The site posed a problem of mixed chemistry: aliphatic and aromatic side chains lay beside an aspartate and backbone groups available for hydrogen bonding, so a binder had to cover a nonpolar surface without stranding its polar neighbours. The target was a DUF2442 domain-containing protein from Acidobacteriota, possibly a single domain of it, and the binder was an antibody Fv. All structures were modelled, and every statement about binding is a prediction drawn from those models, not a measurement.

Target sequence: MIKIIEARALSPYRLYVKFSDGEEGEIDLSALAGQGVFAAWNDPEFFKRVHISSTGRSLEWGNLIDLCADSLYMSLTGQSPQELFPKLAHEGMRA

Starting Fv: VH: QVQLQQSGPELEKPGASVKISCKASGYTFTDYFINWVKQSHGKSLEWIGLIEPEFSAKSYNQKFRGKATLTVDKSSSTAYMDLLSLTSEDSAVYFCARESKKDGSFDYWGSGTPVTVSS VL: DIELTQSPAIMSASPGEKVTMTCSASSSVKAIHWYQQKSGTSPKRWIYDTSKLESGVPGRFSGSGSGNSYSLTISSVEAEDDATYYCQQFSGAVLTFGSGTKVEIK

The predicted pose of the binder on its target:
Amino acid sequence: MIKIIEARALSPYRLYVKFSDGEEGEIDLSALAGQGVFAAWNDPEFFKRVHISSTGRSLEWGNLIDLCADSLYMSLTGQSPQELFPKLAHEGMRA
Amino acid sequence: QVQLQQSGPELEKPGASVKISCKASGYTFTDYFINWVKQSHGKSLEWIGLIEPEFSAKSYNQKFRGKATLTVDKSSSTAYMDLLSLTSEDSAVYFCARESKKDGSFDYWGSGTPVTVSS
Amino acid sequence: DIELTQSPAIMSASPGEKVTMTCSASSSVKAIHWYQQKSGTSPKRWIYDTSKLESGVPGRFSGSGSGNSYSLTISSVEAEDDATYYCQQFSGAVLTFGSGTKVEIK
Repeated sequence: MIKIIEARALSPYRLYVKFSDGEEGEIDLSALAGQGVFAAWNDPEFFKRVHISSTGRSLEWGNLIDLCADSLYMSLTGQSPQELFPKLAHEGMRA
Repeated sequence: QVQLQQSGPELEKPGASVKISCKASGYTFTDYFINWVKQSHGKSLEWIGLIEPEFSAKSYNQKFRGKATLTVDKSSSTAYMDLLSLTSEDSAVYFCARESKKDGSFDYWGSGTPVTVSS
Repeated sequence: DIELTQSPAIMSASPGEKVTMTCSASSSVKAIHWYQQKSGTSPKRWIYDTSKLESGVPGRFSGSGSGNSYSLTISSVEAEDDATYYCQQFSGAVLTFGSGTKVEIK
């Protein structure tokens, strides 16, 4: 399973993320900002408090908002983690 | 014409899980949040949480964390809610609803999915 | 969480009467939305952004208020107005609904 291993807030409404497979980059959340519950991100101190869940499978802002690792990965790369490793359990992958 | 078509009634035993679907049509699914609402026996409405379909960003009412899990399938324009470890207190009608971008009101509602947990 | 207190819980009215129901918020909110639900059906958006009527809602309905105090008024009730009306706030991180006002038309 792909996991988030590094995350930090970039201003405004942007994140740096790094995944367990080495993929990394910036994700722009500005399209969500200010809408409904995501208006909480308008407070920069709240937005900066993003953290990686204990399983590495999501980003969380307190108990209020979470973002799934797979969706973030797809946003960054255009590929699902399953598409990159469709037969991971089949046998070892060669580069 | 916007429609939210929900899956049919569920009858379950305590301790089971159930997955309720909400298929959206008549609009661009990824442009709008889907909210879930519980109504016990025609009484008050309780907000369970929401999901944003593009990033699968979620927000839960803390009362429902660990009880409800929200997911989407973008390819089928369908939102799902899993209810875990059912008890008789989970017996209710569950609605999905689309959130208006302008004001956060729920402009379209699903027909509701009754869930009955035998005691 | 912002609590919404609706009053009264139940009211009866005869056709032609004016009715007013209230929705009080525990903290100031920017707006209140109202939903109508008839027995056995899904809620319908009725009044949104405090005072805007959903398409097809009769002009006898009006919404008003600000801050902590909001109301829905029906200027002259009709039999079809027999329903439960719920208010909703969207200013807090957690969405909340009022407990509803059930309007019974004699």

Residues are numbered sequentially along each chain, not by an antibody convention. Initially, heavy-chain CDR-H2 supplied most of the interface, lying against helical target residues L32, V37 and F38 and the strand from L64 to L67. Heavy-chain F33, framework residues Q62 and R65, and light-chain F90 completed it. Each trial was compared with the parent sequence, the best design up to that point.

In trial 1, heavy-chain A57->V, in CDR-H2, was predicted to impair binding. The alanine had rested against target F38 and L67, whereas the variant could not be placed reliably. Valine branches immediately beside the backbone and may have crowded the adjacent target strand. The substitution was discarded.

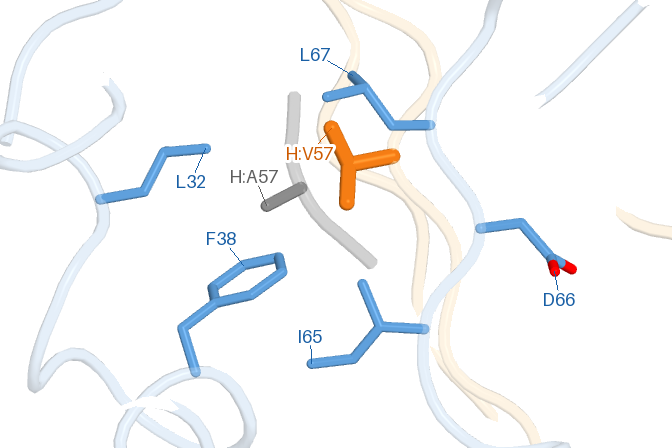
Heavy-chain A57->V near target F38 and L67, with the old side chain in gray, the new one in orange and target residues in blue. The close-ups each come from a single predicted structure, whose polar contacts are dashed; the description keeps to bonds found in a majority of the models.

Trial 2, heavy-chain S59->N, gave a predicted loss. This CDR-H2 serine had contacted target V37 and hydrogen-bonded to the backbone of target L64. No dependable model of the variant complex emerged, but the longer amide may have been unable to reproduce the short reach of the hydroxyl. Serine was retained.

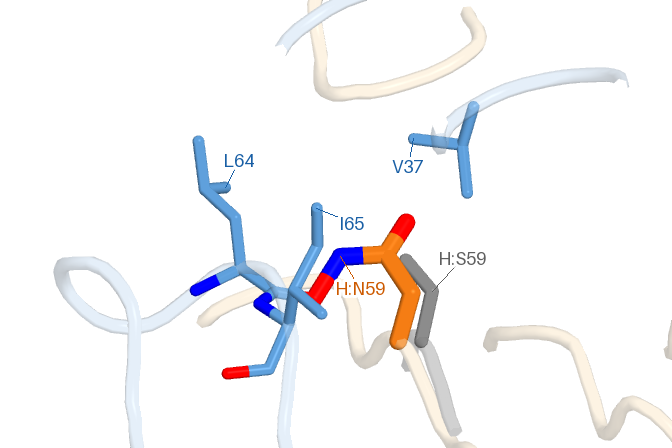
Heavy-chain S59->N beside target V37, L64 and I65.

With heavy-chain L50->I/light-chain F90->Y in trial 3, the modelled interface deteriorated. The leucine, in CDR-H2, had lain against target V37, and the phenylalanine, in CDR-L3, against target G36. The variant's position was uncertain, so neither the shifted branch nor the added hydroxyl could be singled out. Both were dropped.

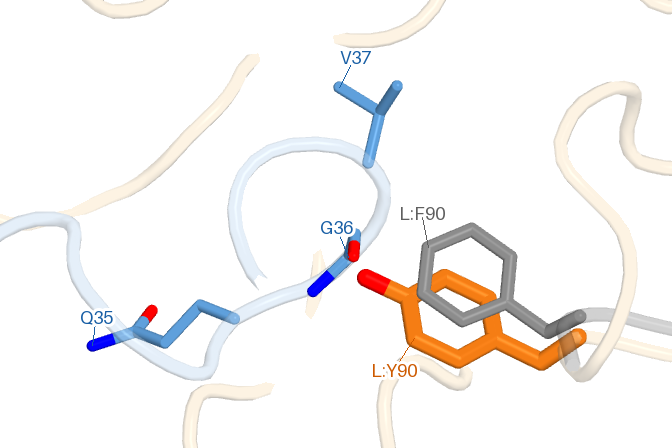
Light-chain F90->Y beside target Q35, G36 and V37.

Heavy-chain S56->G, in trial 4, was predicted to improve binding. The serine's hydrogen bond to target S71 disappeared, as did that from the heavy-chain F55 backbone to the same residue, and the glycine only grazed target D66, L67, C68 and S71. These contacts did not explain the gain, although glycine may have allowed CDR-H2 a more comfortable backbone conformation. The variant became the parent sequence.

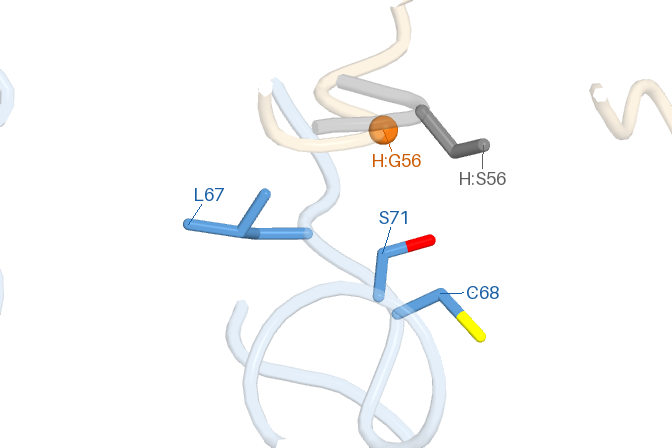
Heavy-chain S56->G near target L67, C68 and S71.

Trial 5 introduced heavy-chain A57->V into this new background and was predicted to destabilize the complex. The alanine's contact with target F38 gave way to an unresolved binding arrangement. A neighbouring glycine evidently did not make room for valine, and the parent sequence stood.

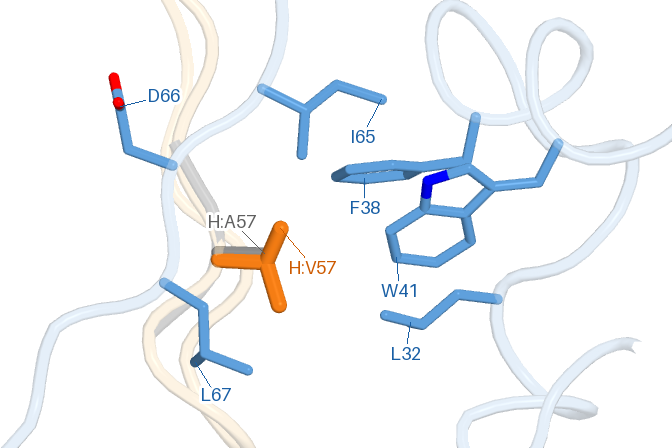
Heavy-chain A57->V among target L32, F38, W41 and L67.

A predicted loss followed heavy-chain F55->L/A57->V in trial 6. In the parent sequence, the phenylalanine covered target I27, L29 and L32 and the alanine met target F38; the variant had no trustworthy placement. Because valine alone had already been unfavourable, the effect of leucine could not be read, and neither was kept.

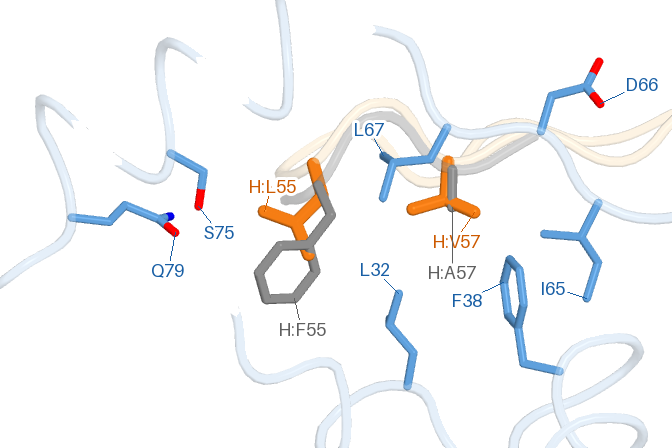
Heavy-chain F55->L/A57->V near target L32, F38, L67 and S75.

In trial 7, heavy-chain G104->Y produced a large predicted loss. This CDR-H3 glycine had made no persistent target contact, and the tyrosine variant yielded no credible complex. The ring may have obstructed the approach to the target or distorted the antibody loop. Glycine stayed, an example of a position that mattered without touching the target.

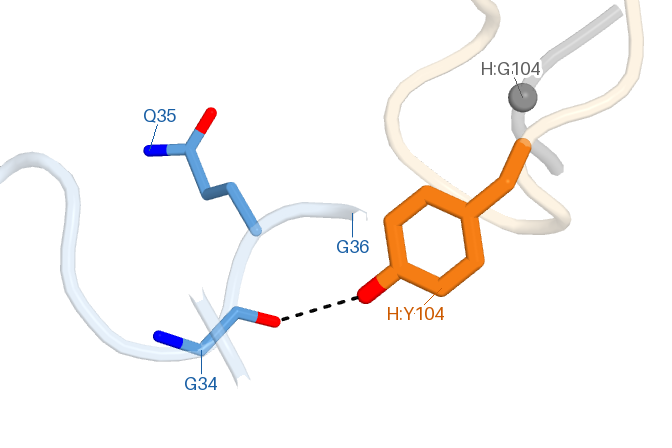
Heavy-chain G104->Y near target G34, Q35 and G36.

Heavy-chain F33->N/E99->Q was predicted to impair binding in trial 8. In CDR-H1, the phenylalanine had lain against target Q35 and F38, whereas asparagine merely brushed F38. In CDR-H3, the glutamate's faint contact with target G36 lapsed with glutamine. Heavy-chain F55 gained a contact with target S75, but the pair was rejected. Lost aromatic packing was a plausible cause, though it was not separated from removal of the charge.

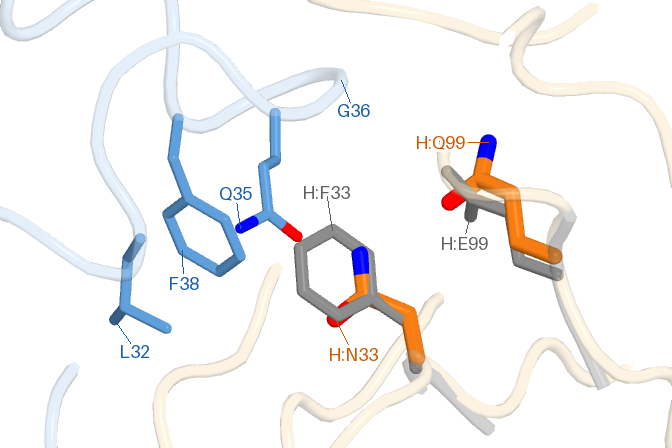
Heavy-chain F33->N/E99->Q beside target L32, Q35, G36 and F38.

The modelled interface deteriorated sharply with heavy-chain F55->S in trial 9. The ring had spanned target I27, L29 and L32, and without it the Fv could not be positioned with confidence. A small polar side chain presumably left this aliphatic patch uncovered. Phenylalanine was retained.

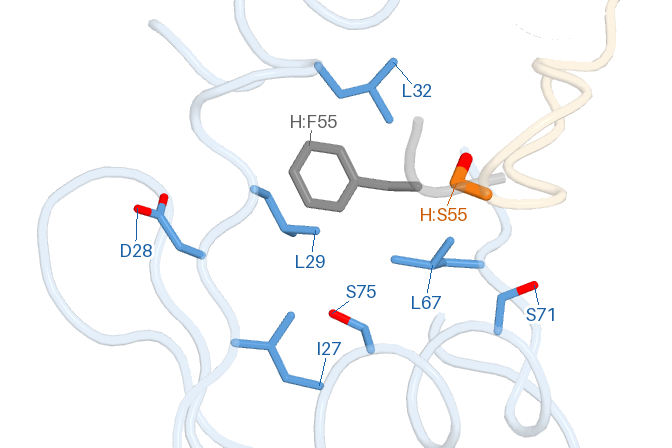
Heavy-chain F55->S facing target I27, L29 and L32.

Trial 10, heavy-chain K58->R, gave a large predicted gain. The CDR-H2 lysine had engaged target D66 only through a backbone-to-backbone hydrogen bond. Arginine preserved that bond, lay against D66 and formed a salt bridge with it, while heavy-chain F33 gained contact with target L32. Since the charge was unchanged, the benefit probably came from the reach and planar geometry of the guanidinium group, which pairs well with a carboxylate. The substitution entered the parent sequence.

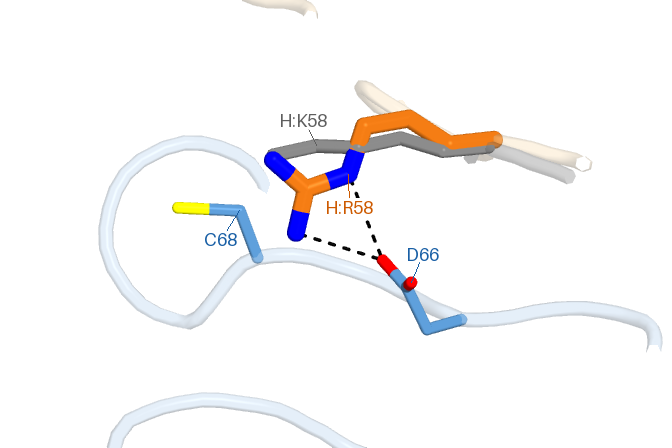
Heavy-chain K58->R beside target D66 and C68.

In trial 11, heavy-chain S59->Y was predicted to destabilize the complex. Tyrosine contacted target V37, L64 and I65, more surface than the serine had covered, but forfeited the hydrogen bond to the target L64 backbone. Together with the asparagine result, this suggested that a small, precisely placed hydroxyl was worth more here than added bulk. Serine again remained.

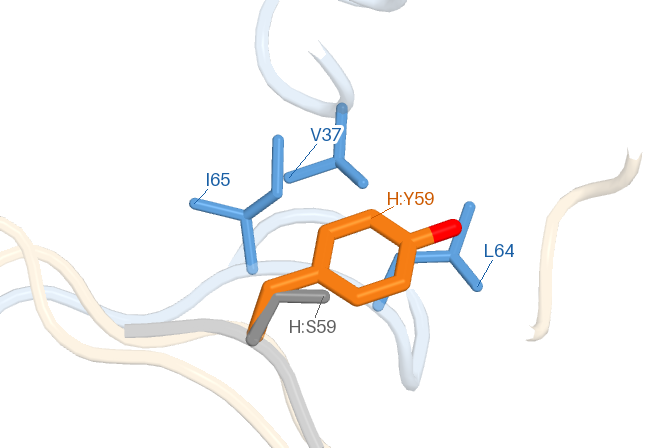
Heavy-chain S59->Y against target V37, L64 and I65.

Heavy-chain A57->L/light-chain A93->S, in trial 12, was predicted to improve binding substantially. Leucine kept the alanine's contacts with target F38 and L67 and extended to target W41 and W61. In CDR-L3, serine settled against target L64, where alanine had only skimmed V37 and L64. Light-chain F90 gained target V37, while heavy-chain L50 lost a contact with target F38. Leucine branches one carbon farther out than valine, which may have let it clear the strand and fill the aromatic pocket beyond. Neither substitution was tested alone, and both were carried forward.

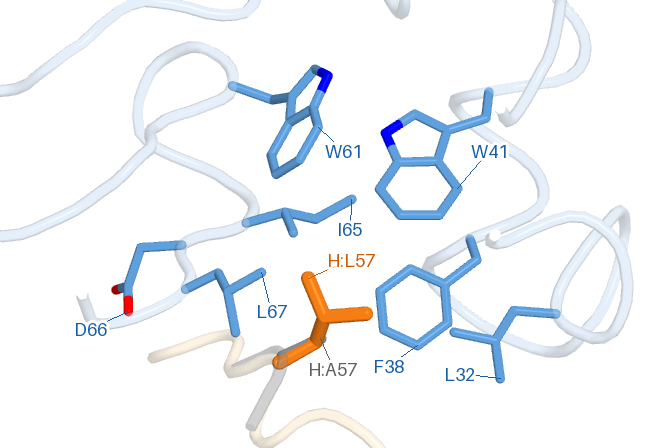
Heavy-chain A57->L among target F38, W41, W61 and L67.

Trial 13 combined heavy-chain R58->K/S59->I and incurred a large predicted loss. The parent residues had supplied the salt bridge to target D66 and hydrogen bonds to the target backbone at D66 and L64; the variant's contacts could not be established. Restoring lysine reversed a favourable substitution and isoleucine lacked the hydroxyl, so both may have contributed. Neither was adopted.

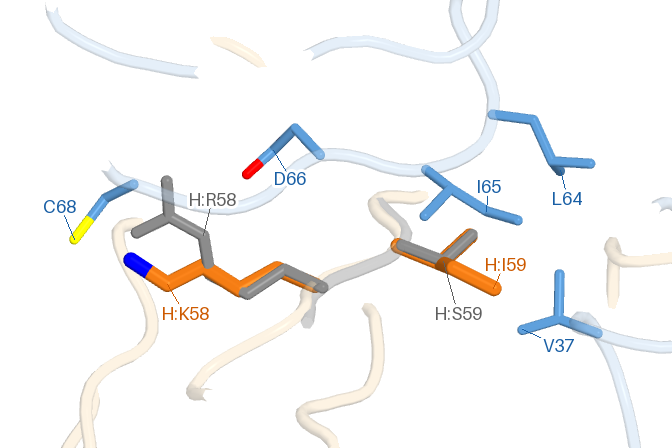
Heavy-chain R58->K/S59->I, laid onto the parent's pose, near target V37, L64 and D66.

Light-chain S93->I left predicted binding essentially unchanged in trial 14. The serine's contact with target L64 became glancing contacts with V37 and L64, and light-chain F90 lost its contact with target V37. The extra hydrophobic bulk apparently found no snug site, and serine was kept.

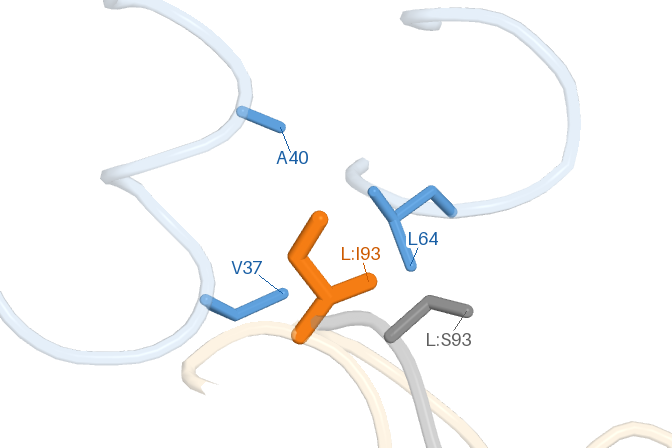
Light-chain S93->I near target V37, A40 and L64.

For heavy-chain F33->N/F55->L, in trial 15, the outcome was a predicted loss. At position 33, contacts with target L32, Q35 and F38 dwindled to a light touch on F38. At position 55, leucine retained target I27 but not L29 or L32, and heavy-chain L57 also lost target W61. Both rings had bordered target L32, so thinner coverage there was a likely cause, although their shares were unresolved. The pair was discarded.

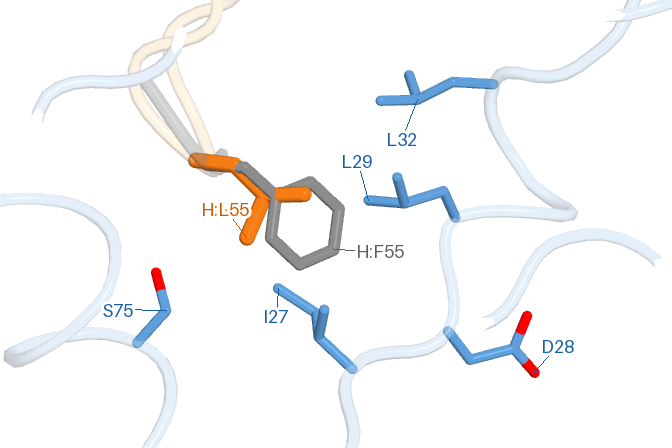
Heavy-chain F55->L near target I27, L29 and L32.

In trial 16, light-chain S93->Q made no appreciable difference to the modelled interface. Glutamine contacted target L64 as serine had, and was not adopted. With the isoleucine result, this suggested a position tolerant of varied size and polarity, and indirectly favoured heavy-chain L57 as the main source of the gain in trial 12.

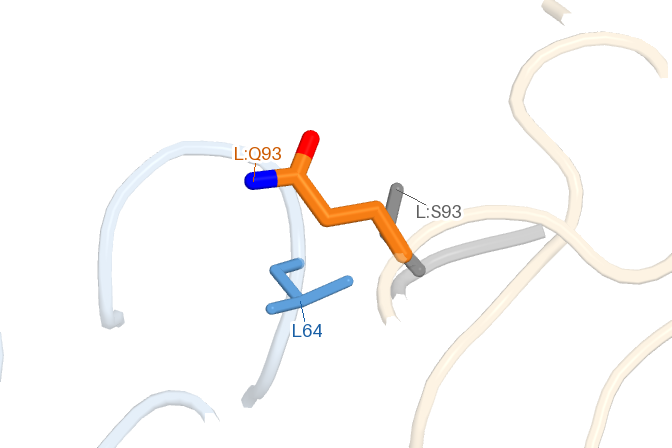
Light-chain S93->Q beside target L64.

The best design overall was that of trial 12, carrying heavy-chain S56->G/A57->L/K58->R and light-chain A93->S. Its interface was modelled with confidence and represented a large predicted gain over the starting Fv.

Final Fv: VH: QVQLQQSGPELEKPGASVKISCKASGYTFTDYFINWVKQSHGKSLEWIGLIEPEFGLRSYNQKFRGKATLTVDKSSSTAYMDLLSLTSEDSAVYFCARESKKDGSFDYWGSGTPVTVSS VL: DIELTQSPAIMSASPGEKVTMTCSASSSVKAIHWYQQKSGTSPKRWIYDTSKLESGVPGRFSGSGSGNSYSLTISSVEAEDDATYYCQQFSGSVLTFGSGTKVEIK

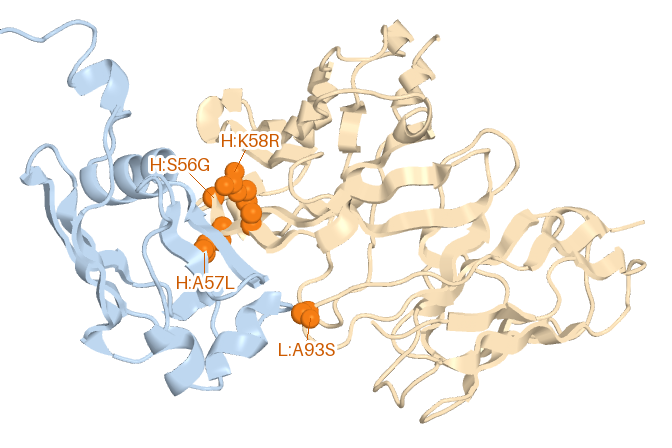
The final complex, with the target in pale blue, the binder in pale orange and side chains differing from the start as orange spheres.

Taken together, the predictions favoured an interface carried by heavy-chain positions 55 to 59. The preferred design had an aromatic ring at 55 over target I27, L29 and L32, glycine at 56, and leucine at 57 reaching target F38, W41, W61 and L67. Along the target strand, the models favoured arginine at 58 to pair with D66 and serine at 59 to bond with the L64 backbone. Heavy-chain F33 appeared to provide useful aromatic cover for target L32 and F38. Heavy-chain L50, E52, Q62 and R65 and light-chain F90 supplied supporting contacts but were never varied alone, while light-chain position 93 accepted serine, isoleucine or glutamine about equally.

The predictions argued against a small polar residue at heavy-chain position 55, valine at 57, lysine in place of arginine at 58, larger side chains at 59 and tyrosine at 104. On this target, added bulk appeared useful where it reached into a hydrophobic pocket, and costly where it displaced a hydrogen bond to the target backbone.